Scientist: The target is uracil-DNA glycosylase from an Actinomycetes bacterium: MLFSSMHQSWQELLEPARELLAEIENQLVFDSEITPTKPSIMRAFEQPVDSIKVLVIGQDPYPTFGVACGLAFAVAASHKLPQSLKNLMKELAFDIPSATNQGDLVRWGGQGVMLLNSALTTQVAKPGSHAKIWAGFTKLVIEALDKKLSGNLVCLSLGEHAKKLSTAITLGEVIQATHPSPLSANRGFFGSKIYSRVNQALVTKSIAPIDWSC

The starting binder is a nanobody, numbered sequentially along its chain: QVQLVESGGGLAKPGGSLRLSCVATGTISPDDDVGWYRQAPGKDRELVAEILIAIDISYADSVKGRFTISRDDAKNAVYLQMSDLKSEDTAVYYCNIFLNDGDSDDEDDNFYWGQGTRVTVSS

Co-folded model of the target and the binder:
Amino acid sequence: MLFSSMHQSWQELLEPARELLAEIENQLVFDSEITPTKPSIMRAFEQPVDSIKVLVIGQDPYPTFGVACGLAFAVAASHKLPQSLKNLMKELAFDIPSATNQGDLVRWGGQGVMLLNSALTTQVAKPGSHAKIWAGFTKLVIEALDKKLSGNLVCLSLGEHAKKLSTAITLGEVIQATHPSPLSANRGFFGSKIYSRVNQALVTKSIAPIDWSC
Amino acid sequence: QVQLVESGGGLAKPGGSLRLSCVATGTISPDDDVGWYRQAPGKDRELVAEILIAIDISYADSVKGRFTISRDDAKNAVYLQMSDLKSEDTAVYYCNIFLNDGDSDDEDDNFYWGQGTRVTVSS
């Protein structure tokens, strides 16, 4: 069951959403036409709630079979980096030259960075196909996290969709930039210094900064 | 290789409508980035509308509520529905596509531009 696959602290926090998640699960068909695979769907919820410092809002899982790993922007092991992820690494190299930038975003999870897609599944080759199914759940997750952390949260919002969803953060701080996709990256993503900006916001809140090496 | 052919431009009156089409000769993936740009005489090329990673849709402020971008992947096509046209919409309109699963080390090799279609809005 998707609910029981979350870390215990998430199950406690999201108890009011148990039935909603069960109804979403009942609408899904777990076959080769859904991505990511079932063991990876709730991967963003595998770390303790209290370990989270930063929320990064994504959109859909990668719709090509075998690429999505359950974390926004991240790819399954051994996959080449998609262009948006390459652009995230280019900005990291510019912003914090001392950080490694190999694109292993799983390492960010160990630093307290939650990589949450607004839809946790999609049909293969049909991006956006599950956006409506997940919208209510992911909004509840963001609201619950914001309240639980009492504003000791920094949300990184990349692009117009993430900007709209980040309005659910009322206590934490939202840092906005344009989407790292190649079509938009030169219109405000490159040079945005999102990594050092997030770290400055954390320091202002007396929270240890992220080691962005990946 | 992908080649892009825009069509649907022409002369319109203020308040009128036009629908621009962009057809790709190769297959575009649903998660490839697509967009429309325009260049008015004597001005820089500017973004009009885009669909990023299939679902992140944005518009220039000057066209919000008047223009709609869409795509039909079965036809390898990208569209721009333009309504309530104004004289300041006069420009050459360009389709732009970026192949997100392209394998070139040079990102520029994965960008494709059409040759443009002219839109003139005048009374």

Colleague: All structures and binding effects here are predictions, not measurements, and may be mistaken.

Scientist: Is D33→V with L52→I bad news for the binder?

Colleague: Yes, predicted binding falls sharply. The binder's D33 hydrogen-bonds to the target's S181 and touches L183, while its L52 rests against both and H179. Valine cannot make that bond, and isoleucine branches closer to the backbone. Either could matter, but the mutant has no reliable placement on the target.

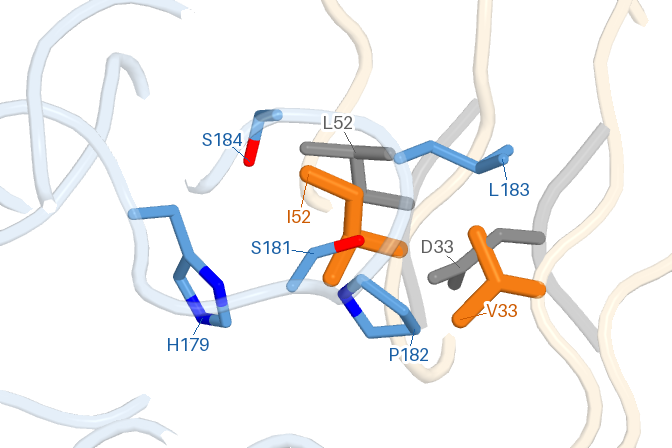
L52→I and D33→V near target H179, S181 and L183, with old side chains gray, new ones orange and target residues blue. Each close-up shows one of several predicted models, with close polar atoms joined by dashes; a bond that most other predictions lack is treated as absent in the text.

Scientist: Before I order L52→Q, F98→Y and G102→A together, do they hurt binding?

Colleague: Yes, modelled binding suffers. The binder's F98 lies against the target's Q83, P182 and L183, while its G102 only grazes target K80. Adding polar groups at 52 and 98 may spoil the packing around L183, though the new contacts are uncertain.

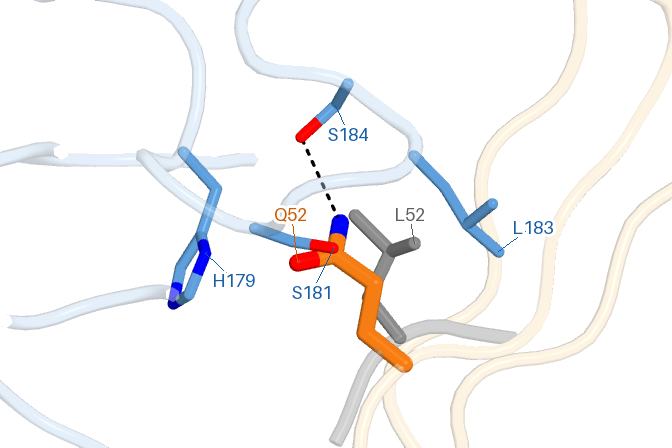
L52→Q beside target H179, S181, L183 and S184.

Scientist: Does the mutant with A54→G and F98→L enhance binding?

Colleague: No, it reduces predicted binding. Glycine removes the methyl group touching the target's P127, and leucine replaces the broad ring against P182 with something smaller. Without a dependable structure, I can't divide the blame.

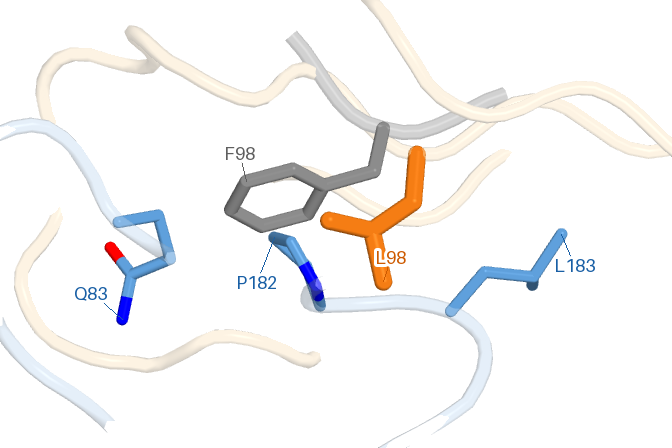
F98→L beside target Q83, P182 and L183.

Scientist: Hypothetically, would P30→K with D56→E make binding worse or better?

Colleague: Far worse, as computed, with no settled arrangement. The binder's P30 touches target P127, and its D56 hydrogen-bonds to target Q59 and the E160 backbone. Glutamate keeps the charge but may overshoot those partners, and lysine gives up proline's rigidity.

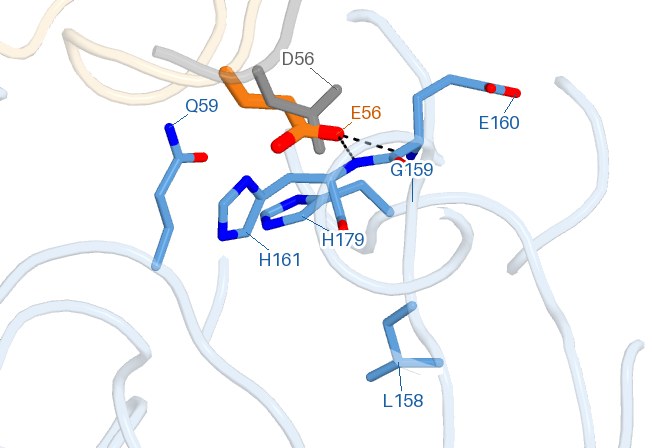
D56→E near target Q59, G159, E160 and H161.

Scientist: Do G35→V, A54→G and F98→H bring stronger binding than the current lead's?

Colleague: No, binding is expected to weaken. The binder's G35 just brushes target L183, so valine might crowd it. Position 54 again loses its methyl, and 98 gets a smaller, more polar ring. Where they end up is unclear.

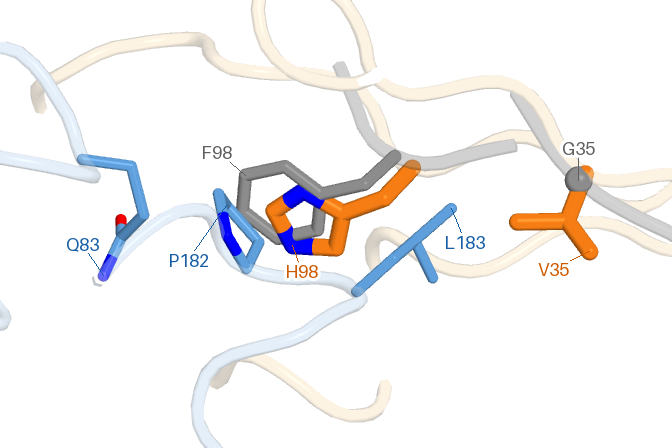
F98→H and G35→V near target Q83, P182 and L183.

Scientist: Is the combination of E50→M, D56→W and S58→N bad news?

Colleague: Yes, very bad in the prediction, which finds no trustworthy fit. Methionine cannot keep E50's salt bridge to the target's R187, and tryptophan puts a bulky ring in place of D56's small hydrogen-bonding group. The binder's S58 has little contact to lose.

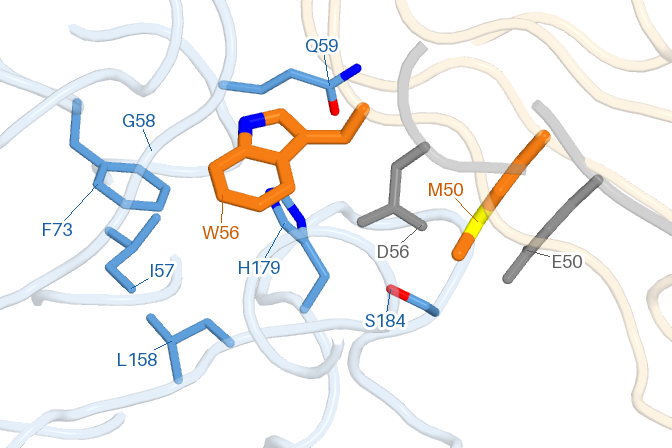
D56→W and E50→M with target Q59, F73, H179 and S184.

Scientist: Before D33→Q with A54→V goes on the order sheet, does it hurt binding?

Colleague: Yes, computed binding suffers badly. Glutamine removes the charge beside the target's S181, and valine adds bulk near P127. Both are plausible causes, but the mutant can't be positioned with confidence.

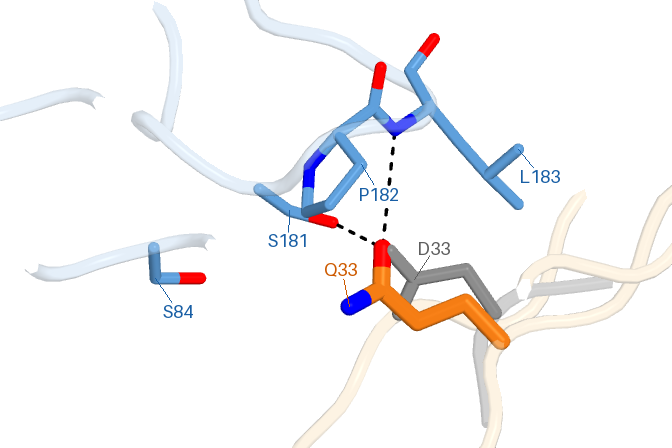
D33→Q near target S84, S181, P182 and L183.

Scientist: Does the G35→R, D56→P and I57→Y mutant enhance binding?

Colleague: No, it greatly reduces predicted binding, leaving no clear bound structure. Proline lacks D56's hydrogen-bonding side chain and constrains the loop. Positions 35 and 57, which only skim the target's L183 and E160 respectively, also have to house larger groups.

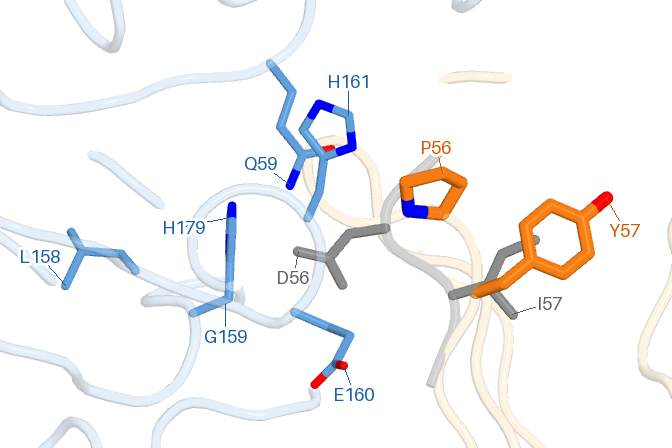
D56→P and I57→Y laid onto the earlier design's pose, near target Q59, E160 and H161.

Scientist: Would F111→V make binding worse or better?

Colleague: Neither, by the prediction, so the starting design remains the current lead. F111 touches the target's P182 and L183, whereas valine makes no lasting contact. L183 also loses binder L52, but gains binder N96 and a backbone hydrogen bond with binder D33, which may compensate.

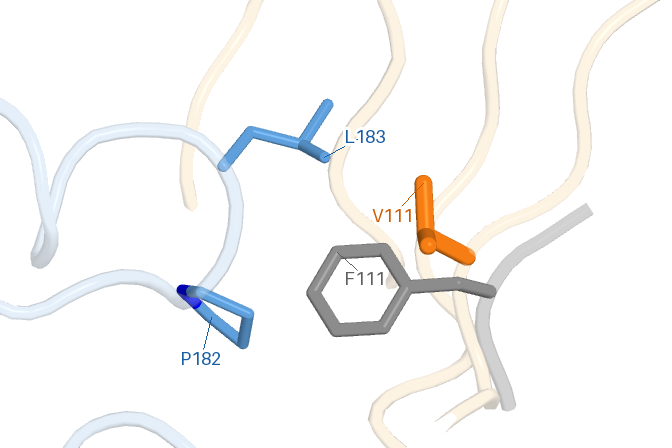
F111→V beside target P182 and L183.

Scientist: Does D56→V alone bring stronger binding?

Colleague: No, modelled binding weakens drastically, and no convincing complex emerges. Valine's side chain cannot hydrogen-bond to the target's Q59 or E160 backbone. This isolates D56 as important, and the earlier replacements are consistent with a need for a short polar group.

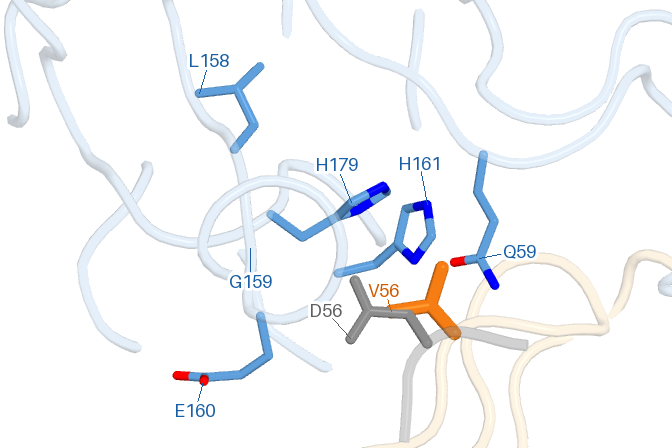
D56→V near target Q59, G159, E160 and H161.

Scientist: Is I55→G bad news for binding?

Colleague: No, it's predicted to be good news, and this becomes the current lead. Isoleucine leans on the target's Q59 and D60, whereas glycine hydrogen-bonds to Q59 through its backbone, perhaps because the loop can settle differently. Binder D33 gains contacts with target P182 and the L183 backbone, although some others go, including binder D56's bond to target E160.

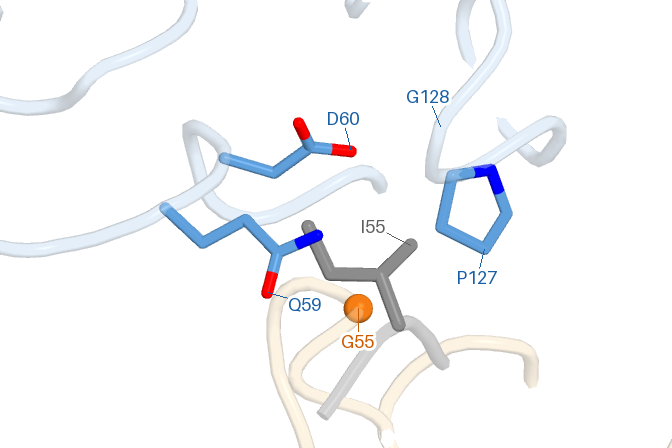
I55→G near target Q59, D60, P127 and G128.

Scientist: Before I order A54→G with F111→H on top of that, does the pair hurt?

Colleague: No, it actually helps computed binding, and both changes carry forward. G54 loses alanine's packing against target D60 but keeps their backbone hydrogen bond, and H111 touches target L183 but not P182. Binder D56 gains bonds to the target's E160 and H161 backbones. A more flexible loop might allow that, but A54→G also appears in two poorer mutants and can't take sole credit.

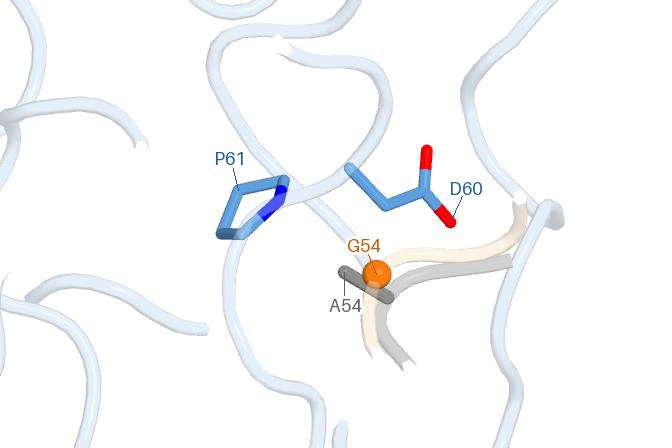
A54→G beside target D60 and P61.

Scientist: Does V34→L with N96→Y enhance binding?

Colleague: No, predicted binding drops steeply. The binder's N96 now sits against target L183, with its V34 at the fringe. Enlarging both may crowd that leucine or disturb the nanobody's fold, though there is no firm structure to check.

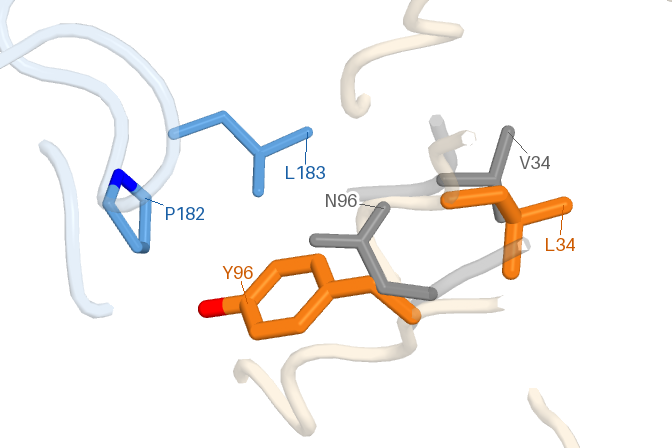
N96→Y and V34→L near target P182 and L183.

Scientist: Hypothetically, would D33→E, I57→T and S58→E make binding worse or better?

Colleague: Better, as modelled, and all three join the current lead. Where serine hardly reaches the target, E58 lies against its G159 and E160 and hydrogen-bonds to the E160 backbone. E33 keeps only target P182, and T57 has no stable contact. The binder shifts, so its Y37 and E50 release target R187 while its Y37 and L47 engage target L183. The gain may reflect that whole rearrangement.

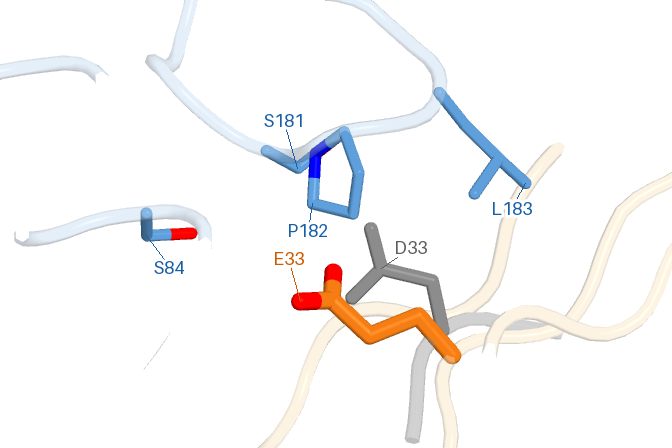
D33→E near target S84, S181, P182 and L183.

Scientist: Do P30→I and L99→D bring stronger binding than the current lead's?

Colleague: Yes, stronger binding is predicted, and both are kept. Proline by now touches the target's P63 and A125, and isoleucine reaches P127 too, which suits that nonpolar patch. Position 99 makes no persistent contact either way, though an indirect contribution is possible.

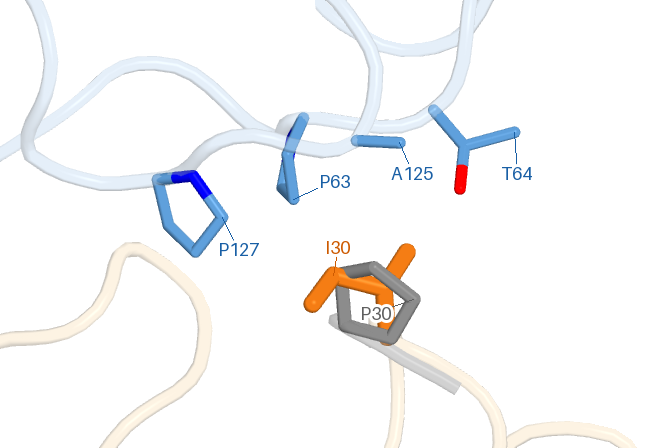
P30→I near target P63, T64, A125 and P127.

Scientist: Is G54→D bad news?

Colleague: Yes, the computed loss is large. In the current lead, G54 shares a backbone hydrogen bond with the target's G128. Aspartate instead presses against target Q59 and D60 and bonds to the D60 backbone. Those contacts may not repay losing the G128 bond and bringing two acids together.

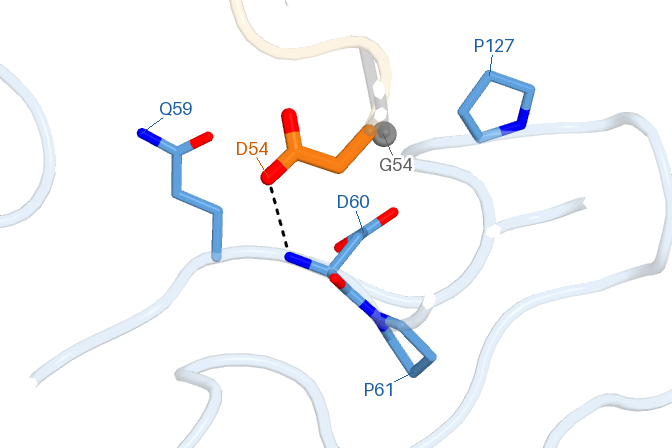
G54→D near target Q59, D60, P61 and P127.

Scientist: Before I add G35→D to the order, does it hurt binding?

Colleague: Yes, binding is expected to suffer severely, and the placement becomes unreliable. Glycine only brushes the target's L183, but may be leaving room for it. Crowding would also fit the poor mutants with valine or arginine here.

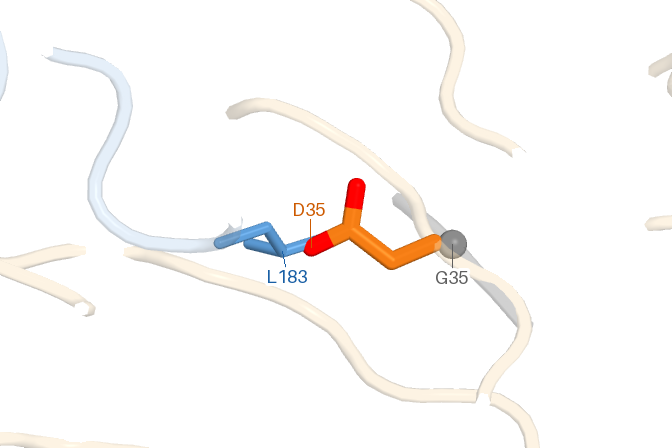
G35→D laid onto the earlier design's pose, beside target L183.

Scientist: Does D103→L enhance binding?

Colleague: No, predicted binding is essentially unaltered, so the current lead stays. D103 scarcely meets the target's K80, and leucine finds no regular partner, suggesting a peripheral position.

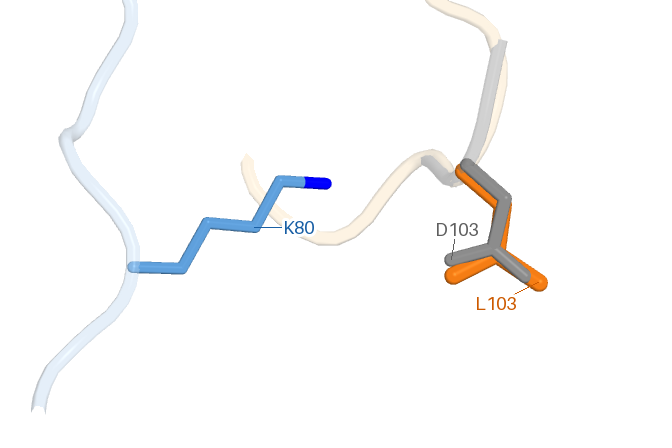
D103→L near target K80.

Scientist: Which design comes out best overall?

Colleague: The one carrying P30→I, D33→E, A54→G, I55→G, I57→T, S58→E, L99→D and F111→H. It is predicted to bind far better than the start, with a confidently modelled interface.

Its sequence is: QVQLVESGGGLAKPGGSLRLSCVATGTISIDDEVGWYRQAPGKDRELVAEILIGGDTEYADSVKGRFTISRDDAKNAVYLQMSDLKSEDTAVYYCNIFDNDGDSDDEDDNHYWGQGTRVTVSS

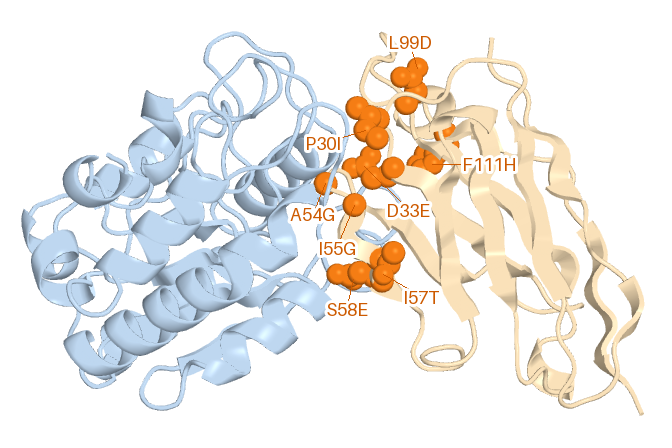
The final complex, with the target pale blue, the binder pale orange and side chains that differ from the start as orange spheres.

Scientist: What does this target want from a binder?

Colleague: The predictions favor a compact, hydrogen-bonding CDR2, the second binding loop. That means glycines at 54 and 55, aspartate at 56 against target Q59 and H161, and glutamate at 58 reaching the target's E160 backbone. Single changes support the choices at 54, 55 and 56, while E58 is only seen in combination. The same caution applies to nonpolar I30, which covers target P63, A125 and P127.

They also favor surrounding the target's loop from H179 to S184. The binder's L52 meets H179, its Y37 and L47 enclose L183, and its E50 hydrogen-bonds to S181 and S184. An acid at 33 and phenylalanine at 98 sit against target P182, and glycine at 35 appears to leave needed space. Further out, binder K64 and E107 form salt bridges with target E160 and K90, respectively, though no mutant probes them.

Binder positions 103 and 111 look tolerant. What the predictions argue against is replacing D56, putting an acid at 54 or adding a side chain at 35 and, less certainly, altering L52 or F98 or enlarging 34 and 96 together.